# Tuning a minibinder against a Salinarimonas substrate-binding protein

The starting design was a 69-residue minibinder that laid two helices against an ABC transporter substrate-binding protein from Salinarimonas. All structures and binding changes here were computed by a model, not measured.

Target sequence: MPPRRLVYPALAALAATLALAQPAAAHPHVWVTTKTDIAFDSAGRVSALRHAWTFDEGYTSFLVQGLDANGDGAYSSEELAELAELNATSLADFEYFTYLKADGAGQIFAPPVDYRLTHDGAHATLHFTLPLETPAEAEAALVLEVYDPTFFVSFRMDESDDAVALAGGPEGCAIDVARATEVRLDQFQNLSEAFFEAMTAPDTLGVEIVNRALVACP

Starting design: MTEQQFQKFLELLKRGEPYAKGYMENGETLEKALKMFEPNIQGFALAHDLTEEDVEVLRKEAREKFAAL

Structure prediction before any mutation:
């Protein structure tokens, strides 16, 4: 009868190997699920983006902790409104993590409006509108990307079919959404090379490192 | 501000240290990490009715702690 003890040495060696192969490098610390409406004016130009960003539970707890002066988990609608303004306006320093191209031309946003913060008991959602400084026509395409270039904030589009939606605009517009593959911690350094190539290569369209919405109207 | 309020701020700051450290490990500056934390300072100041002088004390403390990460 072969002794069952021979299995333990193999498992122990495998466990020791895995312990020595620690994952390298930094990883995301904030997770955000996005919904975005692309709003058009009456002339059929894109005029604004309407974001709803839902934070992970850990970041939600941290975000509201400063407002809870007595530690009872209650905060006023006025405190939530002030926090919404603070967070939405501070995003200007990070370009709102939002990149919109109309026929290949990058768009500039005006300061955010209509900001509010909601909380469902586990997750906070930041709602805000980014007006375009100048409403833009797009004869060929709109390309929307929402990402943090440092990957400290991990964005993902909501799983619903309306994660990116149109408000108004010409009839017959189509939306094509490419959802990024989530970065695993053990692949972060390899991602840095692929990410650099994707971001600097003008014709590289097959790399799904960032979430992208393509809108084409007739 | 009271000593109890300052101790509550130090608890909030301790919660923020992993975020600031992770952000800087991803290649960003101390100044950017402090900008990310500024809404938390302002929210705390609002909730505790702190003065602008008090806010500056909180900013100095955050800078000192994040610089040491």
């Amino acid at each position: 009868m072969p002794p069952r003890r021979l299995v333990y040495p193999a498992l122990a060696a495998l466990a020791a190997t895995l312990a020595l192969a620690q994952p390298a490098a930094a990883h995301p610390h904030v997770w955000v699920t996005t919904k975005t409406d692309i709003a058009f004016d009456s002339a059929g130009r894109v005029s604004a983006l309407r974001h709803a960003w839902t934070f992970d539970e850990g970041y939600t707890s941290f975000l509201v902790q400063g407002l809870d002066a007595n530690g009872d988990g209650a905060y006023s609608s006025e405190e939530l409104a002030e926090l919404a303004e603070l967070n939405a306006t501070s995003l200007a320093d990070f370009e709102y993590f939002t990149y919109l191209k109309a026929d290949g031309a990058g768009q500039i946003f005006a300061p955010p409006v209509d900001y509010r913060l909601t909380h469902d008991g586990a997750h906070a959602t930041l709602h805000f509108t980014l007006p375009l400084e100048t409403p833009a026509e797009a004869e060929a395409a709109l390309v929307l990307e929402v990402y943090d270039p440092t990957f400290f904030v991990s964005f993902r589009m909501d799983e619903s079919d309306d994660a990116v939606a149109l408000a108004g605009g010409p009839e017959g517009c189509a939306i094509d959404v490419a959802r990024a593959t989530e970065v695993r911690l053990d692949q972060f350094q390899n991602l840095s090379e692929a990410f650099f190539e994707a971001m600097t290569a003008p014709d590289t369209l097959g790399v799904e490192i960032v979430n992208r919405a393509l809108v084409a109207c007739p | 501000m009271t000593e109890q309020q300052f101790q509550k701020f130090l608890e909030l700051l301790k919660r923020g240290e992993p975020y600031a450290k992770g952000y800087m490990e991803n290649g960003e500056t101390l100044e950017k990490a402090l900008k990310m934390f500024e809404p938390n300072i302002q929210g705390f100041a609002l909730a505790h009715d702190l003065t602008e002088e008090d806010v500056e004390v909180l900013r100095k403390e955050a800078r000192e702690k994040f610089a040491a990460l």

On binder helix 1, L12, R15 and Y19 gathered around target F62, while Y23 and N26 met the target loop carrying T150 and F152. Helix 2 ran from target D93 and F94, past L86, to L67 and A69. Each step mutated the current lead, meaning the best design so far.

## The aromatic patch and the loop around target A69

The first step was Y23V+N26D+N40P. Binder Y23 had rested on target F152 and N40 on target F62, while N26 touched target A26 and hydrogen-bonded to the T150 backbone. Our model estimated that the trio greatly diminished binding, and it could no longer place the binder reliably. Proline may have disrupted helix 2, though the lost ring or the added charge could also have mattered.

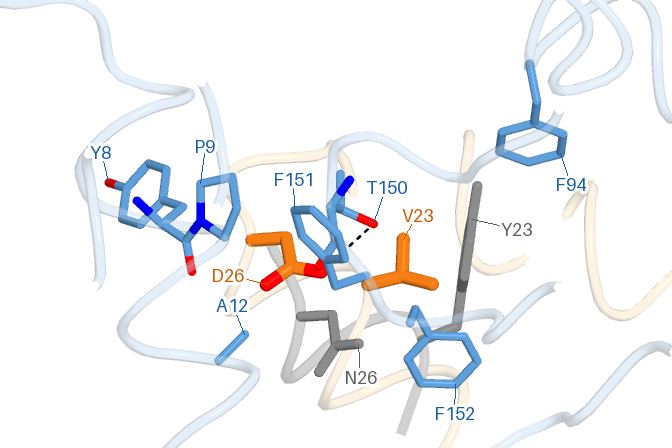
N26D and Y23V near target T150, F151 and F152, with old side chains gray, new ones orange and target residues blue. Only one of the repeated predictions is pictured each time, with dashes for its possible hydrogen bonds; the discussion ignores those that don't recur across predictions.

Next came K8Y+E25Q. Binder K8 had hydrogen-bonded to the backbone of target A69, and E25 had no regular partner. The predicted effect was affinity-reducing, so the starting design stayed. The tyrosine bonded to the backbone of target Q65 instead, and the glutamine grazed target H27. A rigid ring may have suited the target loop less than a flexible, positive side chain.

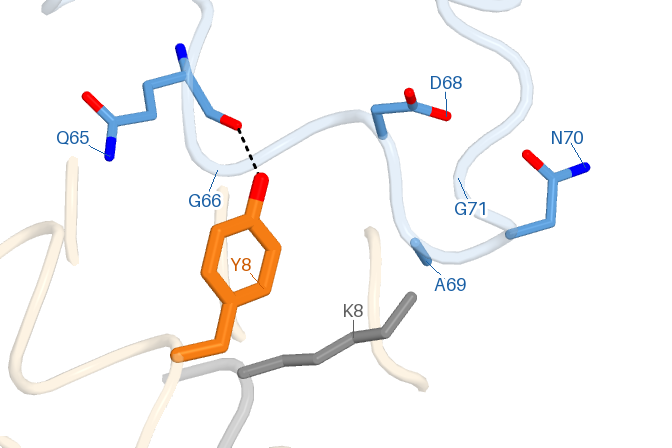
K8Y beside target Q65, D68 and A69.

K8R+K21Q+G43A revisited that lysine, along with K21, which had no lasting contact, and G43, which skimmed target G66, L67 and L86. Introducing them brought a predicted improvement in binding, and this became the current lead. R8 kept the bond to target A69, A43 settled against target L67, and binder E25 gained a hydrogen bond to target H27. Q21 had no steady partner. Alanine plausibly filled a small gap and stabilized the helix, but its share was not isolated.

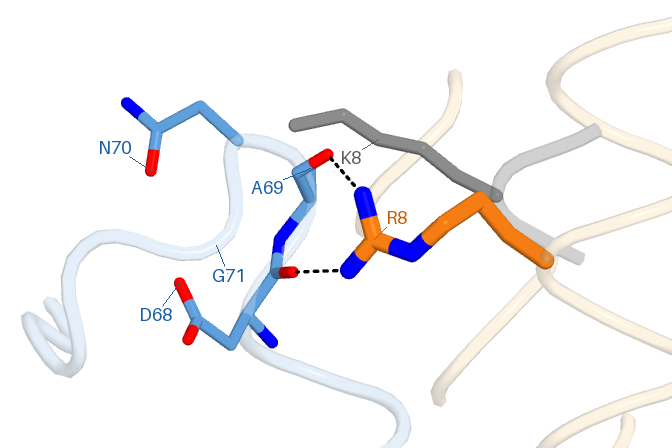
K8R beside the target loop from D68 to G71.

## Around target F62, Q65 and F94

In R15N+L46I, the outgoing arginine had lain against target F62 and Q65, hydrogen-bonding to the latter, and the leucine had touched target E82. The pair improved predicted binding and was carried forward. N15 retained the F62 contact and the Q65 bond, and I46 still met E82. Perhaps the shorter asparagine made the same bond while giving up less freedom of motion, although either mutation could have been responsible.

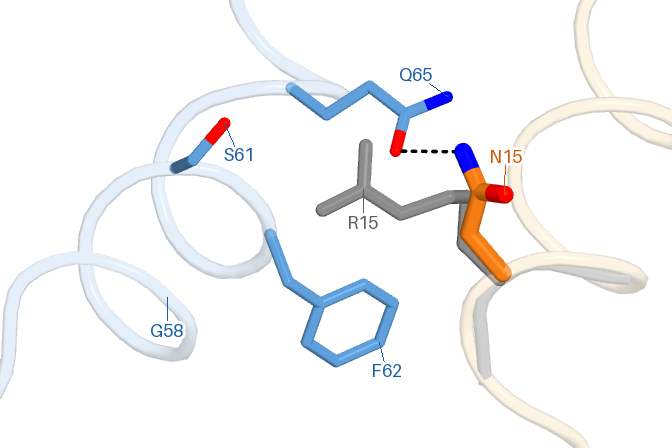
R15N among target G58, S61, F62 and Q65.

E11K+N15L+E25D replaced that new asparagine, together with E11, which brushed target Q65, and E25, which bonded to target H27. Per the model, the combination probably impaired recognition severely. K11 made no consistent contact, and D25 kept the H27 bond. L15 leaned on target F62 and Q65, but its side chain could not hydrogen-bond, suggesting that a polar group mattered there.

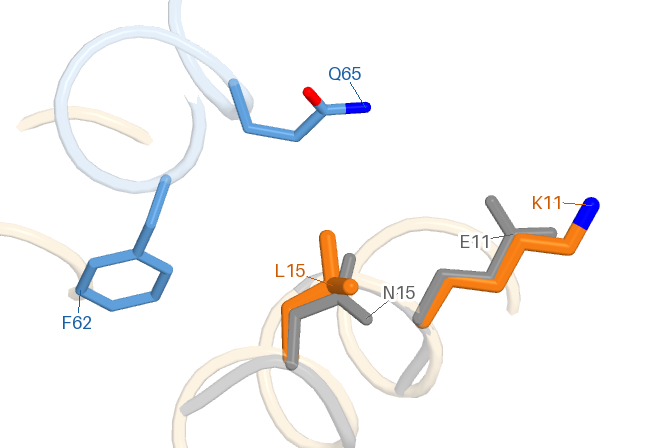
N15L and E11K beside target F62 and Q65.

E25Q+K32F changed the same glutamate and a lysine that lay on target F94 while bonding to the D93 backbone. The model estimated that binding fell steeply. F32 still touched F94 but lost the bond, and Q25 only grazed target A25 and H27. Binder N15 also slipped off target F62, and Y19 lost its bond to the backbone of target Y59, so removing polar anchors may have shifted the wider interface.

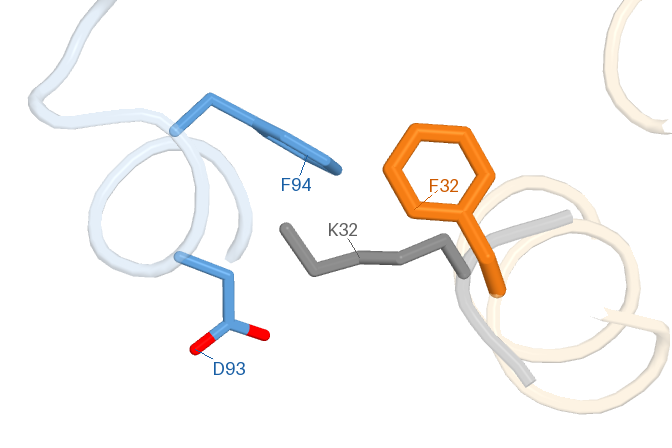
K32F beside target D93 and F94.

## The target loops at H27 and T150

L12E+N15F+N26I altered two binder residues that contacted target F62 and Q65, plus N26, which bonded to the backbone of target T150 and touched F152. The computed verdict was strongly affinity-reducing. No dependable arrangement of the complex emerged, leaving the cause uncertain. A charge beside F62 and the removal of hydrogen-bonding amides were both plausible costs.

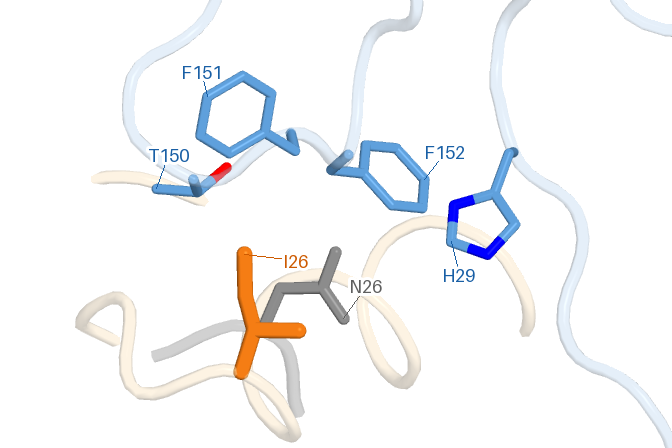
N26I, overlaid on the earlier design's pose, near target H29, T150 and F152.

E25D+E28Q changed the glutamates facing target H27 and T150, respectively. Making both swaps gave no appreciable shift in predicted binding, and the current lead stayed. D25 still bonded to H27, and Q28 still rested on T150. This tolerance suggested that the earlier drop with E11K+N15L+E25D owed more to its first two mutations.

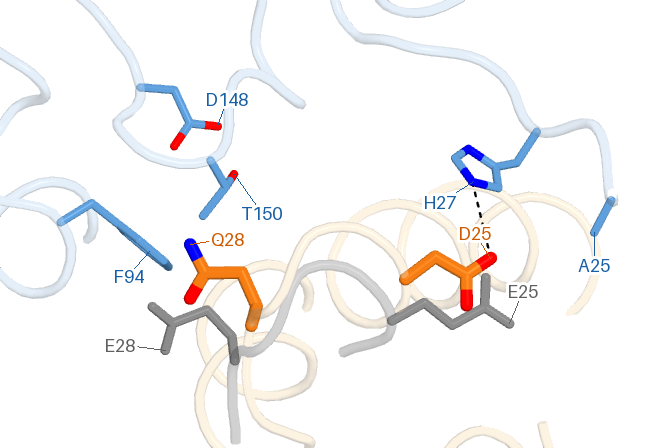
E25D and E28Q with target H27, D148 and T150.

N26K+F37W replaced the asparagine bonded to target T150 and a phenylalanine lying against target F62. The pair sharply weakened modelled binding. K26 touched target F152 without the backbone bond, and W37 stayed on F62, but binder N15 lost its F62 contact and K35 its salt bridge to target D93. The missing bond, crowding by tryptophan, or both may have unsettled the fit.

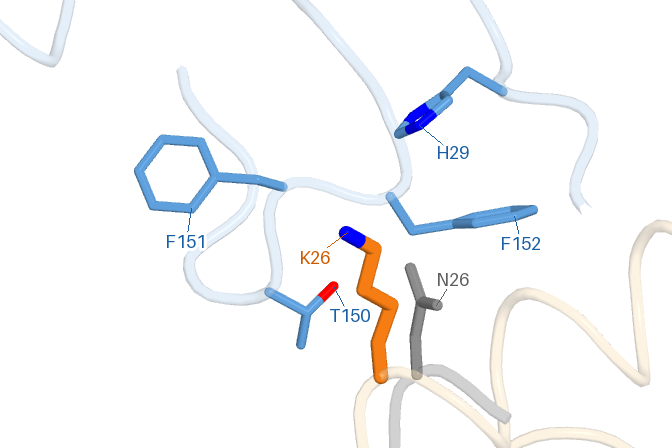
N26K near target T150, F151 and F152.

## From target A69 across to L86 and F94

In R8H+K32N, the arginine had by now only skimmed target D68 and A69, whereas the lysine held target D93 and F94. According to the model, these mutations probably impaired recognition. H8 brushed A69, and N32 kept the F94 contact without the D93 bond. Binder K35 lost its salt bridge too, so a looser hold on D93 was a reasonable explanation.

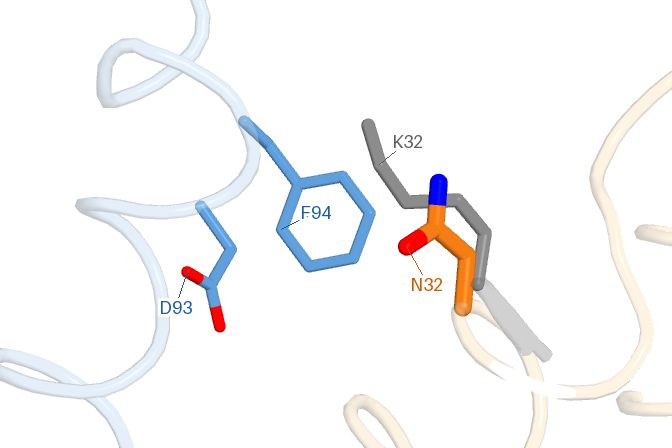
K32N next to target D93 and F94.

R8I+Q42E changed that lightly engaged arginine and a glutamine resting on target L86. Our model estimated that this diminished binding. I8 found no stable partner, while E42 remained on L86. The contacts explained little, but both mutations made the binder more negative near a target region rich in acidic residues, which may have been unfavorable.

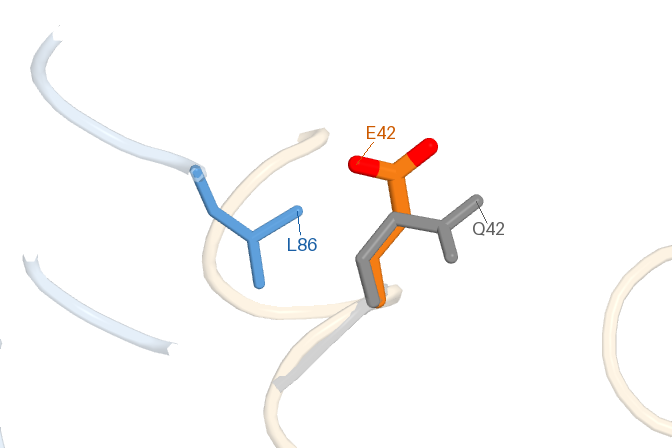
Q42E beside target L86.

R8Q+Q21K+H48N again replaced the arginine, along with Q21, which now lay against target H27, and H48, which grazed target G66. The prediction classed the set as affinity-reducing. Q8 barely reached target A69, and neither K21 nor N48 held a contact. Several small losses at the edges may have added up.

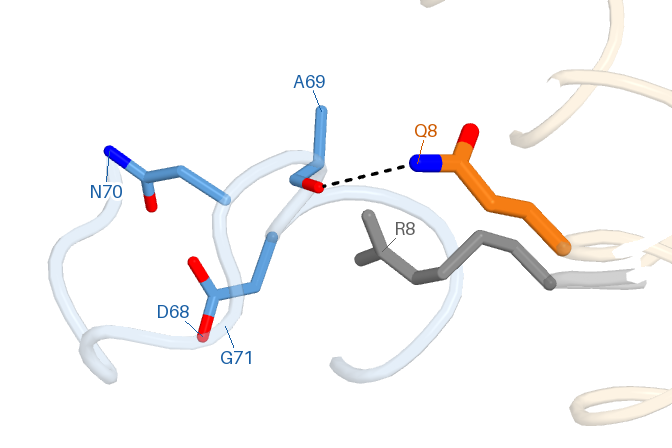
R8Q by target D68, A69, N70 and G71.

L12I+K32L swapped the leucine on target F62 and Q65 and the lysine on target D93 and F94. With both in place came a large decline in predicted binding. I12 kept only Q65 and L32 only F94, while binder N15 also left F62. Isoleucine branches closer to the backbone and may have been the wrong shape to reach the ring, though the lost D93 bond offered another explanation.

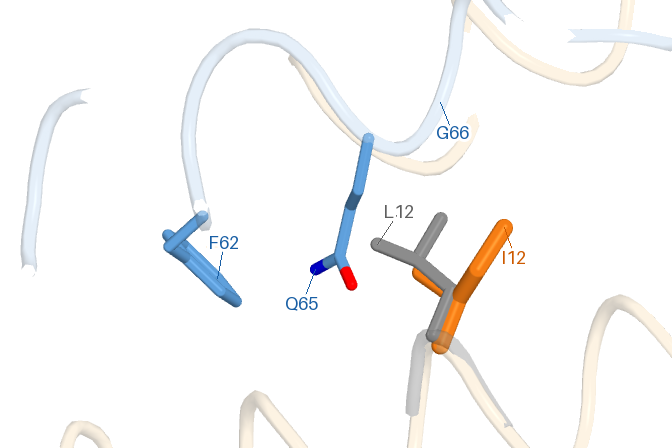
L12I near target F62, Q65 and G66.

## Helix 2 and the edge near target P28

Q21H+P39R+A47M changed the glutamine on target H27, the proline against target L86, N87 and S90, and the alanine on target L67. It greatly weakened predicted binding. Yet H21 kept its contact, R39 hydrogen-bonded to target Y59, N87 and S90, and M47 additionally reached target D68, A69 and E79. Those contacts did not explain the drop. Larger side chains may have displaced helix 2, consistent with binder K32 losing its bond to target D93.

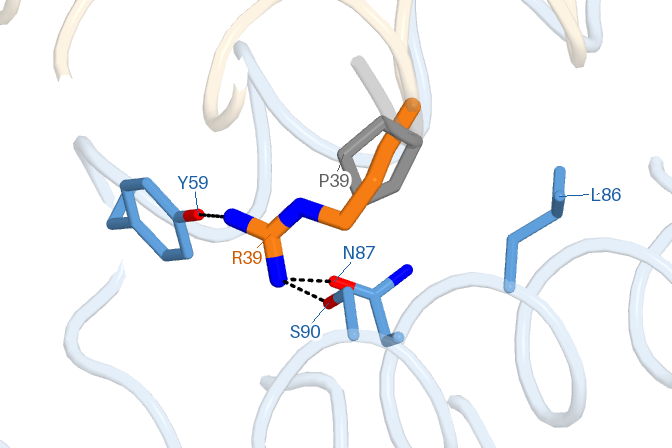
P39R among target Y59, L86, N87 and S90.

P18G+E28G+D49K replaced a helix 1 proline touching target P28, a loop glutamate touching target T150, and a loop aspartate with no steady partner. Per the model, this probably enhanced recognition, and it became the current lead. Both glycines barely met the target and K49 made no lasting contact, so direct contacts did not account for the gain. Relief of backbone strain or a more positive charge may have helped.

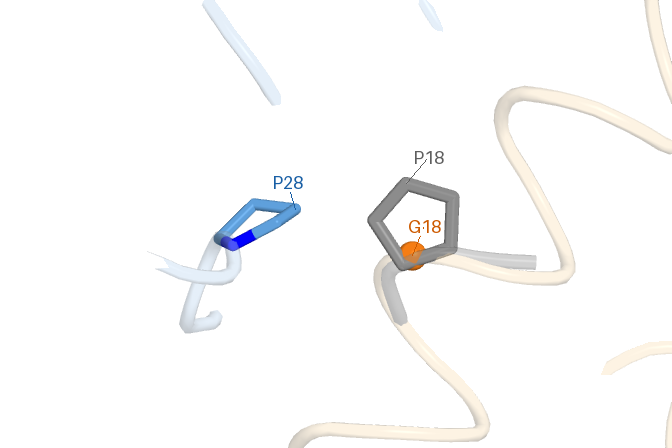
P18G beside target P28.

## What this target wants from a binder

The best design carried K8R+R15N+P18G+K21Q+E28G+G43A+L46I+D49K. It was predicted to bind far better than the start, with a confidently modelled interface.

Final design: MTEQQFQRFLELLKNGEGYAQGYMENGGTLEKALKMFEPNIQAFAIAHKLTEEDVEVLRKEAREKFAAL

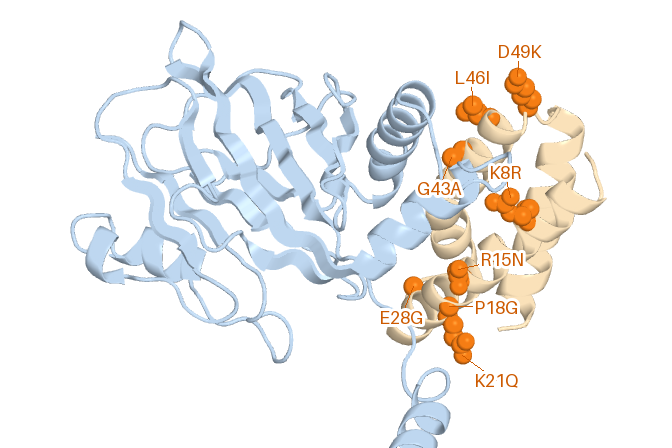
The final complex, with the target pale blue, the binder pale orange and side chains that differ from the start as orange spheres.

The predictions favored a hydrophobic core on the target's phenylalanines: binder L12, Y19 and F37 on F62, Y19 and Y23 on F152, and M36 on F94. Y19 and M36 were never mutated, so their importance rested on contacts alone. Since every step combined mutations, all single-position preferences remained inferences.

Around that core, the model favored specific polar partners: binder N15 for target Q65, N26 for the T150 backbone, Q21 and an acidic residue at position 25 for H27, and lysines at 32 and 35 for D93 and F94. Arginine at binder position 8 suited the loop around target A69, and compact residues at 39, 43 and 47 suited the surface near target L86 and L67.

The predictions argued against replacing binder L12 or N26, which always accompanied a large loss, and against hydrophobic residues at 15 or 32. They also gave reason to be wary of proline at 40 and extra bulk at 37, 39 or 47, even where a larger side chain added contacts.